# Side-chain changes in a minibinder for an MmcQ/YjbR family protein

The starting design is an 80-residue, three-helix minibinder set against an MmcQ/YjbR family DNA-binding protein from Amycolatopsis suaedae. All structures and outcomes described here are model predictions, and none comes from experiment.

Target sequence: MPTIDDVRDLSLALPDTTEGTHFRMPSFEVGGKHFAVVQKGKNRVLLYLAESDGRSAIAKDPQAVSESIRRDKWEGVWVDLSSVKAPTLKKLVTLAHKTKSG

Starting binder sequence: SEAVEKIEEKMESLVERVEFLIKNGLVNNEELLEILDDAEFEIGEDVREKQEEGIPDYKDIEKKKESVAKKVEALIKQNQ

Structure prediction before any mutation:
Amino acid sequence: MPTIDDVRDLSLALPDTTEGTHFRMPSFEVGGKHFAVVQKGKNRVLLYLAESDGRSAIAKDPQAVSESIRRDKWEGVWVDLSSVKAPTLKKLVTLAHKTKSG
Amino acid sequence: SEAVEKIEEKMESLVERVEFLIKNGLVNNEELLEILDDAEFEIGEDVREKQEEGIPDYKDIEKKKESVAKKVEALIKQNQ
Repeated sequence: MPTIDDVRDLSLALPDTTEGTHFRMPSFEVGGKHFAVVQKGKNRVLLYLAESDGRSAIAKDPQAVSESIRRDKWEGVWVDLSSVKAPTLKKLVTLAHKTKSG
Repeated sequence: SEAVEKIEEKMESLVERVEFLIKNGLVNNEELLEILDDAEFEIGEDVREKQEEGIPDYKDIEKKKESVAKKVEALIKQNQ
């Protein structure tokens, strides 16, 4: 099962990625924009995917990937590190990075 | 921004205090850590939204942080 350290390693392997801390939450950024934020207490990562990509990811792995809606607006997907498979995590982290690359 | 740094600093201080109390057996309430974890996420997202929208007024977030602090203090007292 992937870990929070795996999220860090996958993120930092991507171009122009920096690691930060956002209110004690590990965060990963490209061009000053968060593409991943870790919620350690729930062992999950928020990935800021576009809605179409996020909906596709949920359909493919509904046990590990769920929507994140804030104030009735799409935000991205939660990925549960306790149930996601490593290839899926790598794909989604890469996609979130691409979404925020500008 | 200076406002964001102050909010973050105050949240970190609250978390460090709770972690100290739990580690030293002065409070035995795992709910406190869960409350702080959720609050850090929610406040962090509120700050990110303001930064992305270019909104300079953080008073609502400061009030949310104060509300979290009051809830945490009440729970500390209840469990001492």

Helix 2 of the binder supplies most of the interface, while helix 1 lies along the target's Phe23–Arg24 loop. The binder's Ile7, Met11, Ile43 and Val47 gather around target Phe23, and its Phe41 rests on target Met25, Gln39, Leu46 and Trp78. Acidic binder residues face the target's Arg24, Lys42, Arg70 and Arg71. Each step mutates the running best, initially this design.

## Glu12→Ser

Glu12, on helix 1, only grazes target Arg24. If it becomes serine, the binder is predicted to bind about equally well. Ser12 is just as marginal a contact, suggesting that the charge contributes little here, and the mutation is not kept.

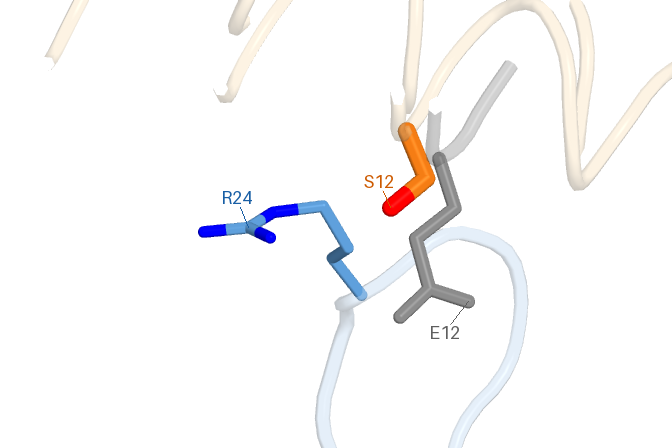
Glu12→Ser beside target Arg24, with the old side chain in gray, the new in orange and target residues in blue. Only one of the repeated predictions is pictured each time, with dashes for its possible hydrogen bonds; a bond that most other predictions lack is treated as absent in the text.

## Glu40→His

Glu40, on helix 2, packs against target Phe23 and Arg24 and forms a salt bridge with the arginine. This mutation pushes predicted binding downward and is discarded. The variant cannot be placed reliably on the target, perhaps because this design depends on a charge pair that a mostly neutral histidine cannot supply.

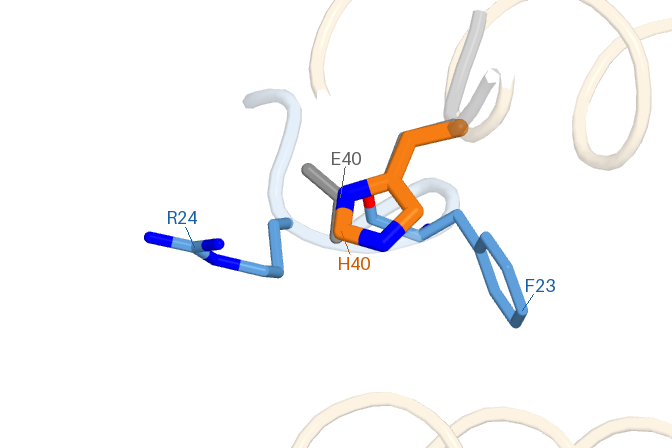
Glu40→His with target Phe23 and Arg24.

## Glu42→Asp

Glu42, on helix 2, pairs with target Arg70. Relative to the running best, aspartate makes the modelled interaction neither stronger nor weaker. Asp42 retains the salt bridge and adds a backbone hydrogen bond to that arginine, but the binder's Lys64 now sits near the same positive charge. The effects may cancel, and the starting design stays.

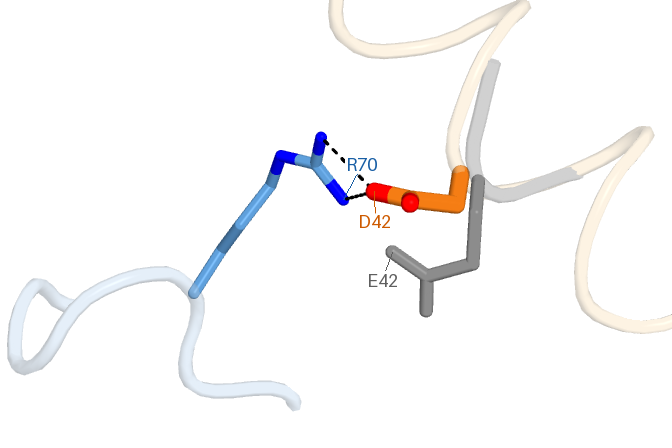
Glu42→Asp with target Arg70.

## Glu12→Ser/Val15→Ser/Glu16→Asp/Glu42→Asp

On helix 1, Val15 packs against target Arg24, which Glu12 and Glu16 merely brush; on helix 2, Glu42 pairs with target Arg70. This variant is predicted to perform better than the running best and replaces it.

Asp16 forms a salt bridge with target Arg24, while Glu40 loses its own and both serines make only slight contact. Asp42 behaves as before. Since the mutations at 12 and 42 are neutral alone, the new charge pair is a plausible source of the gain, although no variant isolates it.

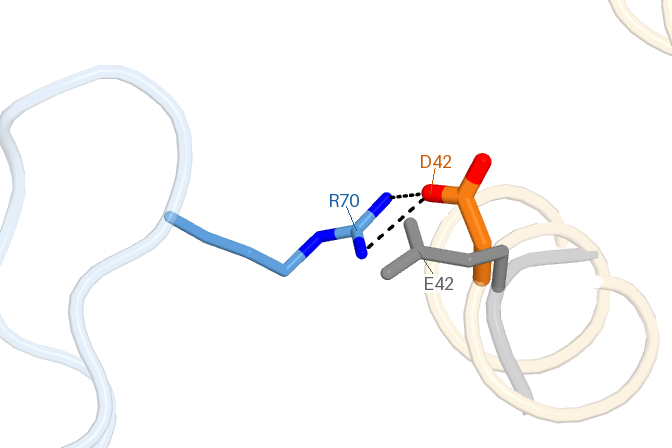
Glu42→Asp, one of the mutations in this step, with target Arg70.

## Lys59→Ser

Lys59, on helix 3, has no lasting contact with the target. The effect of serine is to leave predicted affinity essentially unchanged. Ser59 also stays clear of the interface, which probably explains the indifference, and it is not adopted.

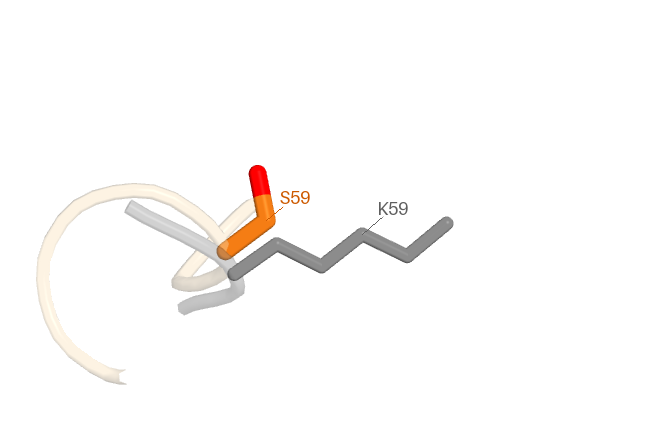
Lys59→Ser, with no target residue near enough to draw.

## Gln51→Leu

Gln51, on helix 2, likewise makes no persistent target contact. If leucine takes its place, the binder is expected to bind far worse. No dependable bound arrangement emerges, and the mutation is dropped. With no contact to lose at this position, the interface offers no clear explanation.

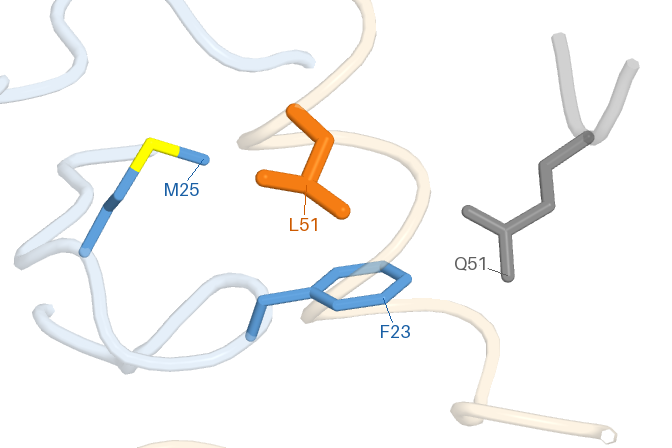
Gln51→Leu, overlaid on the earlier design's pose, with target Phe23 and Met25.

## Glu49→Asp

Glu49, on helix 2, bridges target Arg70 and Arg71 while lying near the like-charged target Glu75. Shortening it to aspartate drives predicted binding sharply downward, so glutamate stays.

Asp49 preserves both salt bridges, but contacts shift elsewhere. Glu19 loses target Arg24, Glu40 leaves target Phe23, and the Gly44 backbone releases target His22. In exchange, Ser12 and Glu40 engage target Arg24, and Glu45 hydrogen-bonds to target His22. The shorter acid may reach its partners only by pulling the binder into a poorer position.

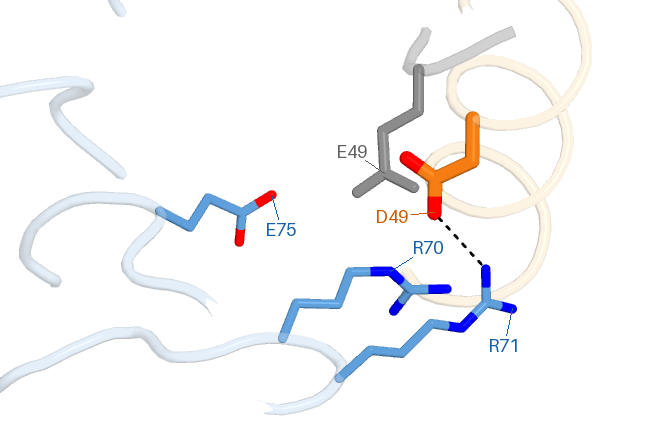
Glu49→Asp with target Arg70, Arg71 and Glu75.

## Glu8→Asp/Asp38→Val/Asp42→Gln/Glu45→Leu

Glu8, on helix 1, packs against target Phe23. On helix 2, Asp38 engages target Gln39 and Lys42, Asp42 pairs with target Arg70, and Glu45 hydrogen-bonds to target Tyr48 and leans on target Arg70. Relative to the running best, these mutations make the computed interaction much weaker, and they are rejected.

The model finds no convincing placement. Stripping three acids from a helix that faces a basic surface is a likely cause, though blame cannot be assigned to one mutation.

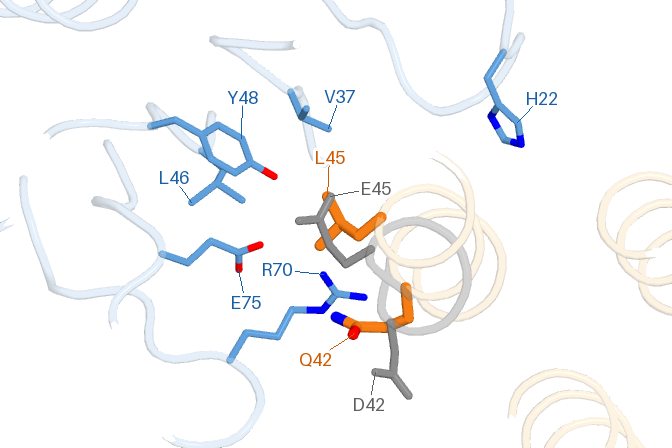
Glu45→Leu and Asp42→Gln with target His22, Val37, Leu46, Tyr48, Arg70 and Glu75.

## Ser15→Ala/Phe20→Tyr/Glu40→Trp/Pro56→Asp

Ser15 skims target Arg24, and Glu40 packs against target Phe23 and Arg24. Phe20 on helix 1 and Pro56 in a loop have no regular target partner. The variant is predicted to perform worse than the running best and is set aside.

Ala15 now packs against target Arg24, Trp40 covers the same residues as the glutamate, and Tyr20 and Asp56 remain uninvolved. Asp38 loses its hydrogen bond to target Gln39. The bulky indole could displace helix 2, or losing proline could loosen the loop, but these possibilities are not separated.

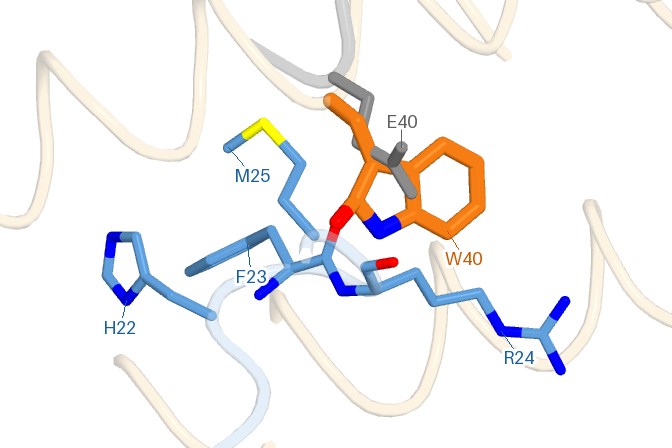
Glu40→Trp with target His22, Phe23, Arg24 and Met25.

## Lys65→Gln

Lys65, on helix 3, makes no sustained contact with the target. The effect of glutamine is to raise predicted affinity, and this variant becomes the running best.

Gln65 does not engage the target either, although the binder's Glu45 gains packing against target Tyr48. Removing a positive charge may suit an arginine-rich site, but removing one at position 59 makes no difference, so the cause remains uncertain.

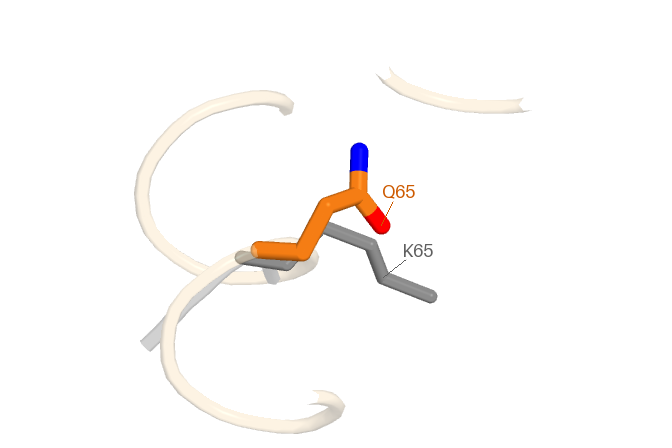
Lys65→Gln, with no target residue close enough to show.

## Glu19→Tyr/Glu40→Asp/Phe41→Trp/Lys64→Arg

Glu19, on helix 1, pairs with target Arg24. Glu40 now lies against target Phe23 and Met25, Phe41 sits on target Met25, Leu46 and Trp78, and Lys64 on helix 3 is near target Arg70 and Arg71. If these mutations are made, binding is predicted to be far worse.

The variant has no trustworthy docked structure and is abandoned. It removes a salt bridge, enlarges a hydrophobic anchor and leaves a likely charge repulsion in place, so the loss may have several causes.

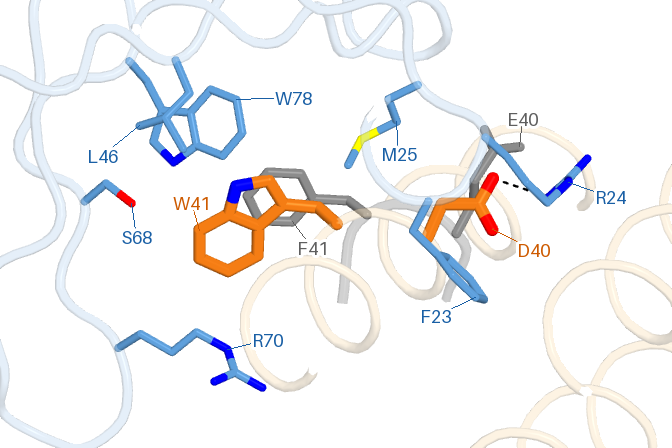
Phe41→Trp and Glu40→Asp with target Phe23, Arg24, Met25, Leu46, Ser68, Arg70 and Trp78.

## Asp46→Glu

The binder's Asp46, on helix 2, forms salt bridges with target Arg70 and Arg71. Lengthening it to glutamate moves predicted binding downward, and aspartate is retained. Glu46 keeps both bridges and adds packing against target Arg70, so the contacts do not account for the decline. A more flexible side chain may simply cost more to hold in place.

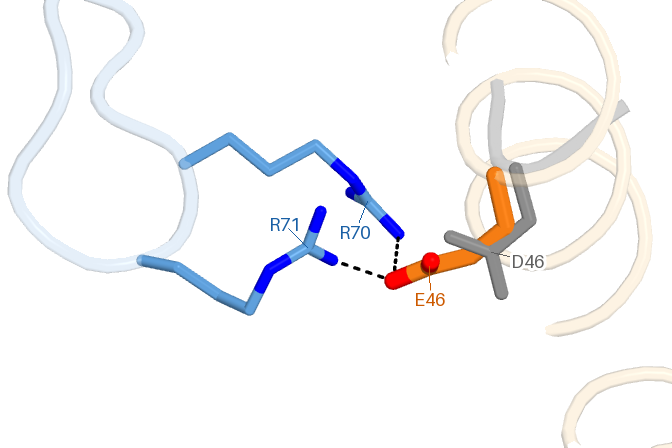
Asp46→Glu with target Arg70 and Arg71.

## Ile43→Phe

Ile43, on helix 2, belongs to the cluster around target Phe23. Relative to the running best, phenylalanine makes the modelled interaction weaker and is not kept. Phe43 touches the same target ring and gains no new partner, so its extra bulk may crowd an already filled space.

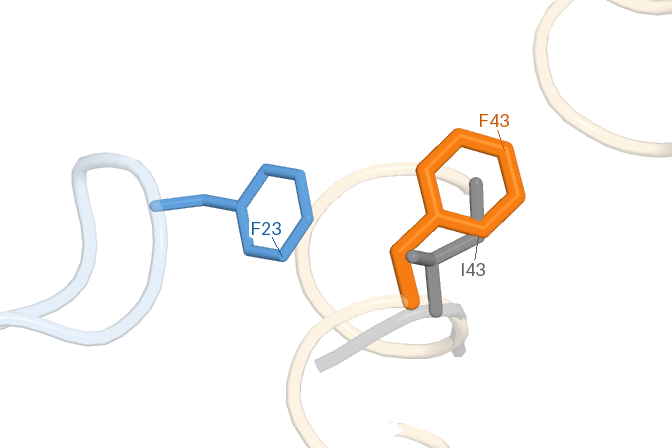
Ile43→Phe with target Phe23.

## Glu40→His

In the current running best, Glu40 packs against target Phe23 and Met25 and has no salt bridge. The histidine variant is predicted to perform far better and becomes the new running best.

His40 hydrogen-bonds to the backbone of target Phe23 and packs against both that residue and target Arg24. The same mutation lowers predicted binding in the starting design, where Glu40 pairs with the arginine. With Asp16 now sharing that role with Glu19, position 40 is plausibly free to use a ring that both packs and hydrogen-bonds.

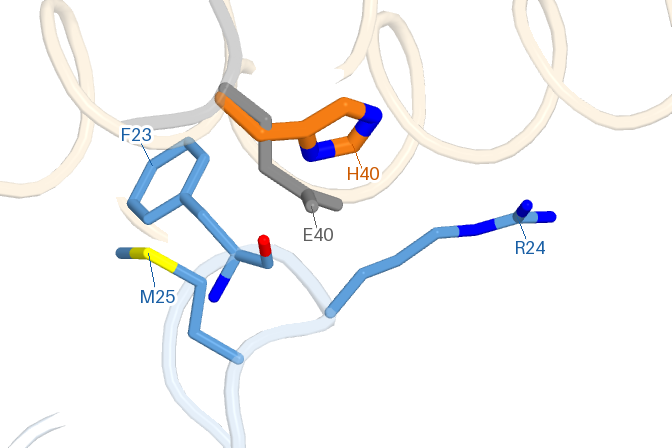
Glu40→His with target Phe23, Arg24 and Met25.

## Gln51→Gly

Gln51 now makes a glancing contact with target His22. The effect of glycine is to keep predicted affinity about the same, and the running best stands. Gly51 has no stable target contact, so the glutamine side chain appears dispensable. The earlier result with leucine may therefore reflect the hydrophobic group added more than the amide removed.

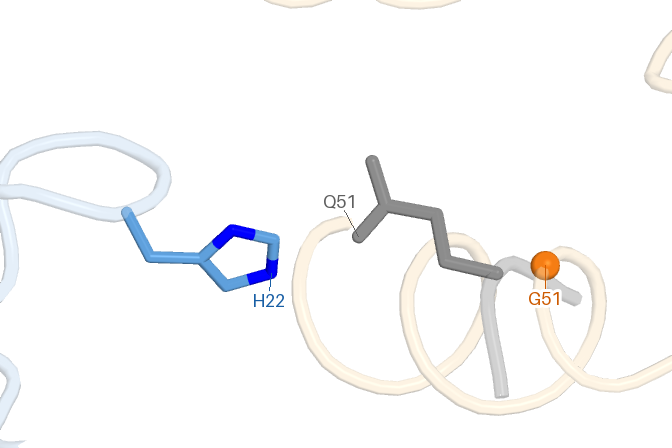
Gln51→Gly with target His22.

## Asp37→Asn/Asp42→Asn/Gly44→Met/Glu52→Lys

All of these positions lie on helix 2. Asp37 hydrogen-bonds to target Gln39 and the backbone of target Gly41, Asp42 pairs with target Arg70, the Gly44 backbone bonds to target His22, and Glu52 has no consistent partner. If the mutations are made together, the binder is expected to bind far worse.

No reliable complex is obtained, and they are discarded. The binder becomes less negative opposite a basic surface, and methionine adds bulk where the helix approaches the target closely; either could be responsible.

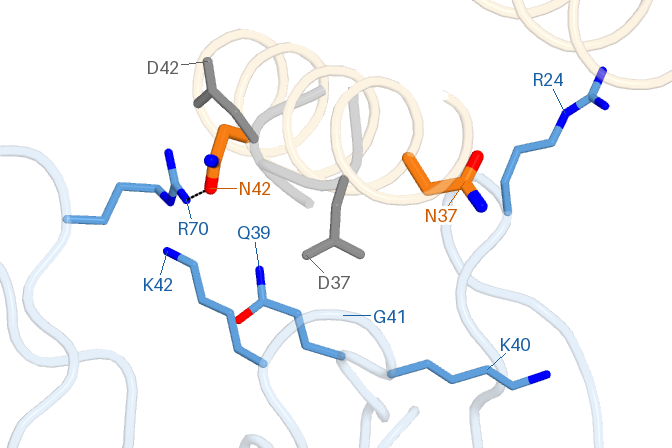
Asp37→Asn and Asp42→Asn with target Arg24, Gln39, Lys40, Gly41, Lys42 and Arg70.

## The resulting design and what the target favors

The best design overall carries Glu12→Ser/Val15→Ser/Glu16→Asp/Glu40→His/Glu42→Asp/Lys65→Gln. It is predicted to bind far better than the start, with a confidently modelled interface.

Final binder sequence: SEAVEKIEEKMSSLSDRVEFLIKNGLVNNEELLEILDDAHFDIGEDVREKQEEGIPDYKDIEKKQESVAKKVEALIKQNQ

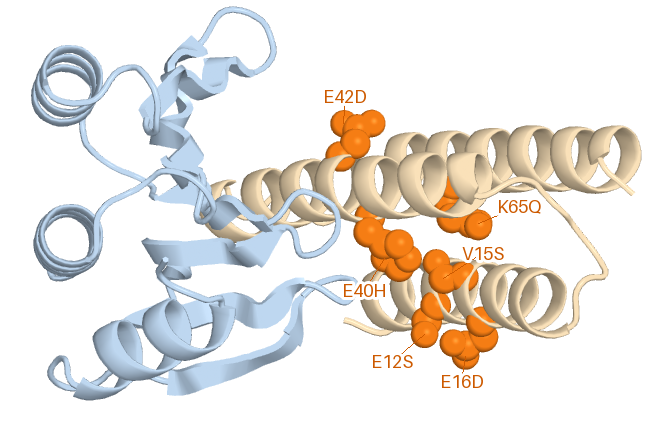
The whole final complex, with the target in pale blue, the binder in pale orange and side chains that differ from the start as orange spheres.

The predictions favor a binder that encloses target Phe23 with aliphatic side chains at 7, 11, 43 and 47, and rests Phe41 on target Met25, Leu46 and Trp78. Target Arg24 is best served by acids at 16 and 19, joined in the final model by hydrogen bonds from Ser12. In that setting, histidine is the preferred residue among those tried at 40.

Along helix 2, the models favor acids matched in length to target Arg70 and Arg71: aspartate at 46, glutamate at 49 and either at 42. The best design also keeps Asp37 and Asp38 facing target Gln39, Gly44 against target His22, and Glu45 and Arg48 on target Tyr48, though these are not tested singly. Away from the interface, glutamine is preferred to lysine at 65.

The predictions argue against phenylalanine at 43, leucine at 51, exchanging acid lengths at 46 or 49, and combinations that strip negative charge from helix 2. They also suggest giving target Arg24 another acidic partner before replacing Glu40.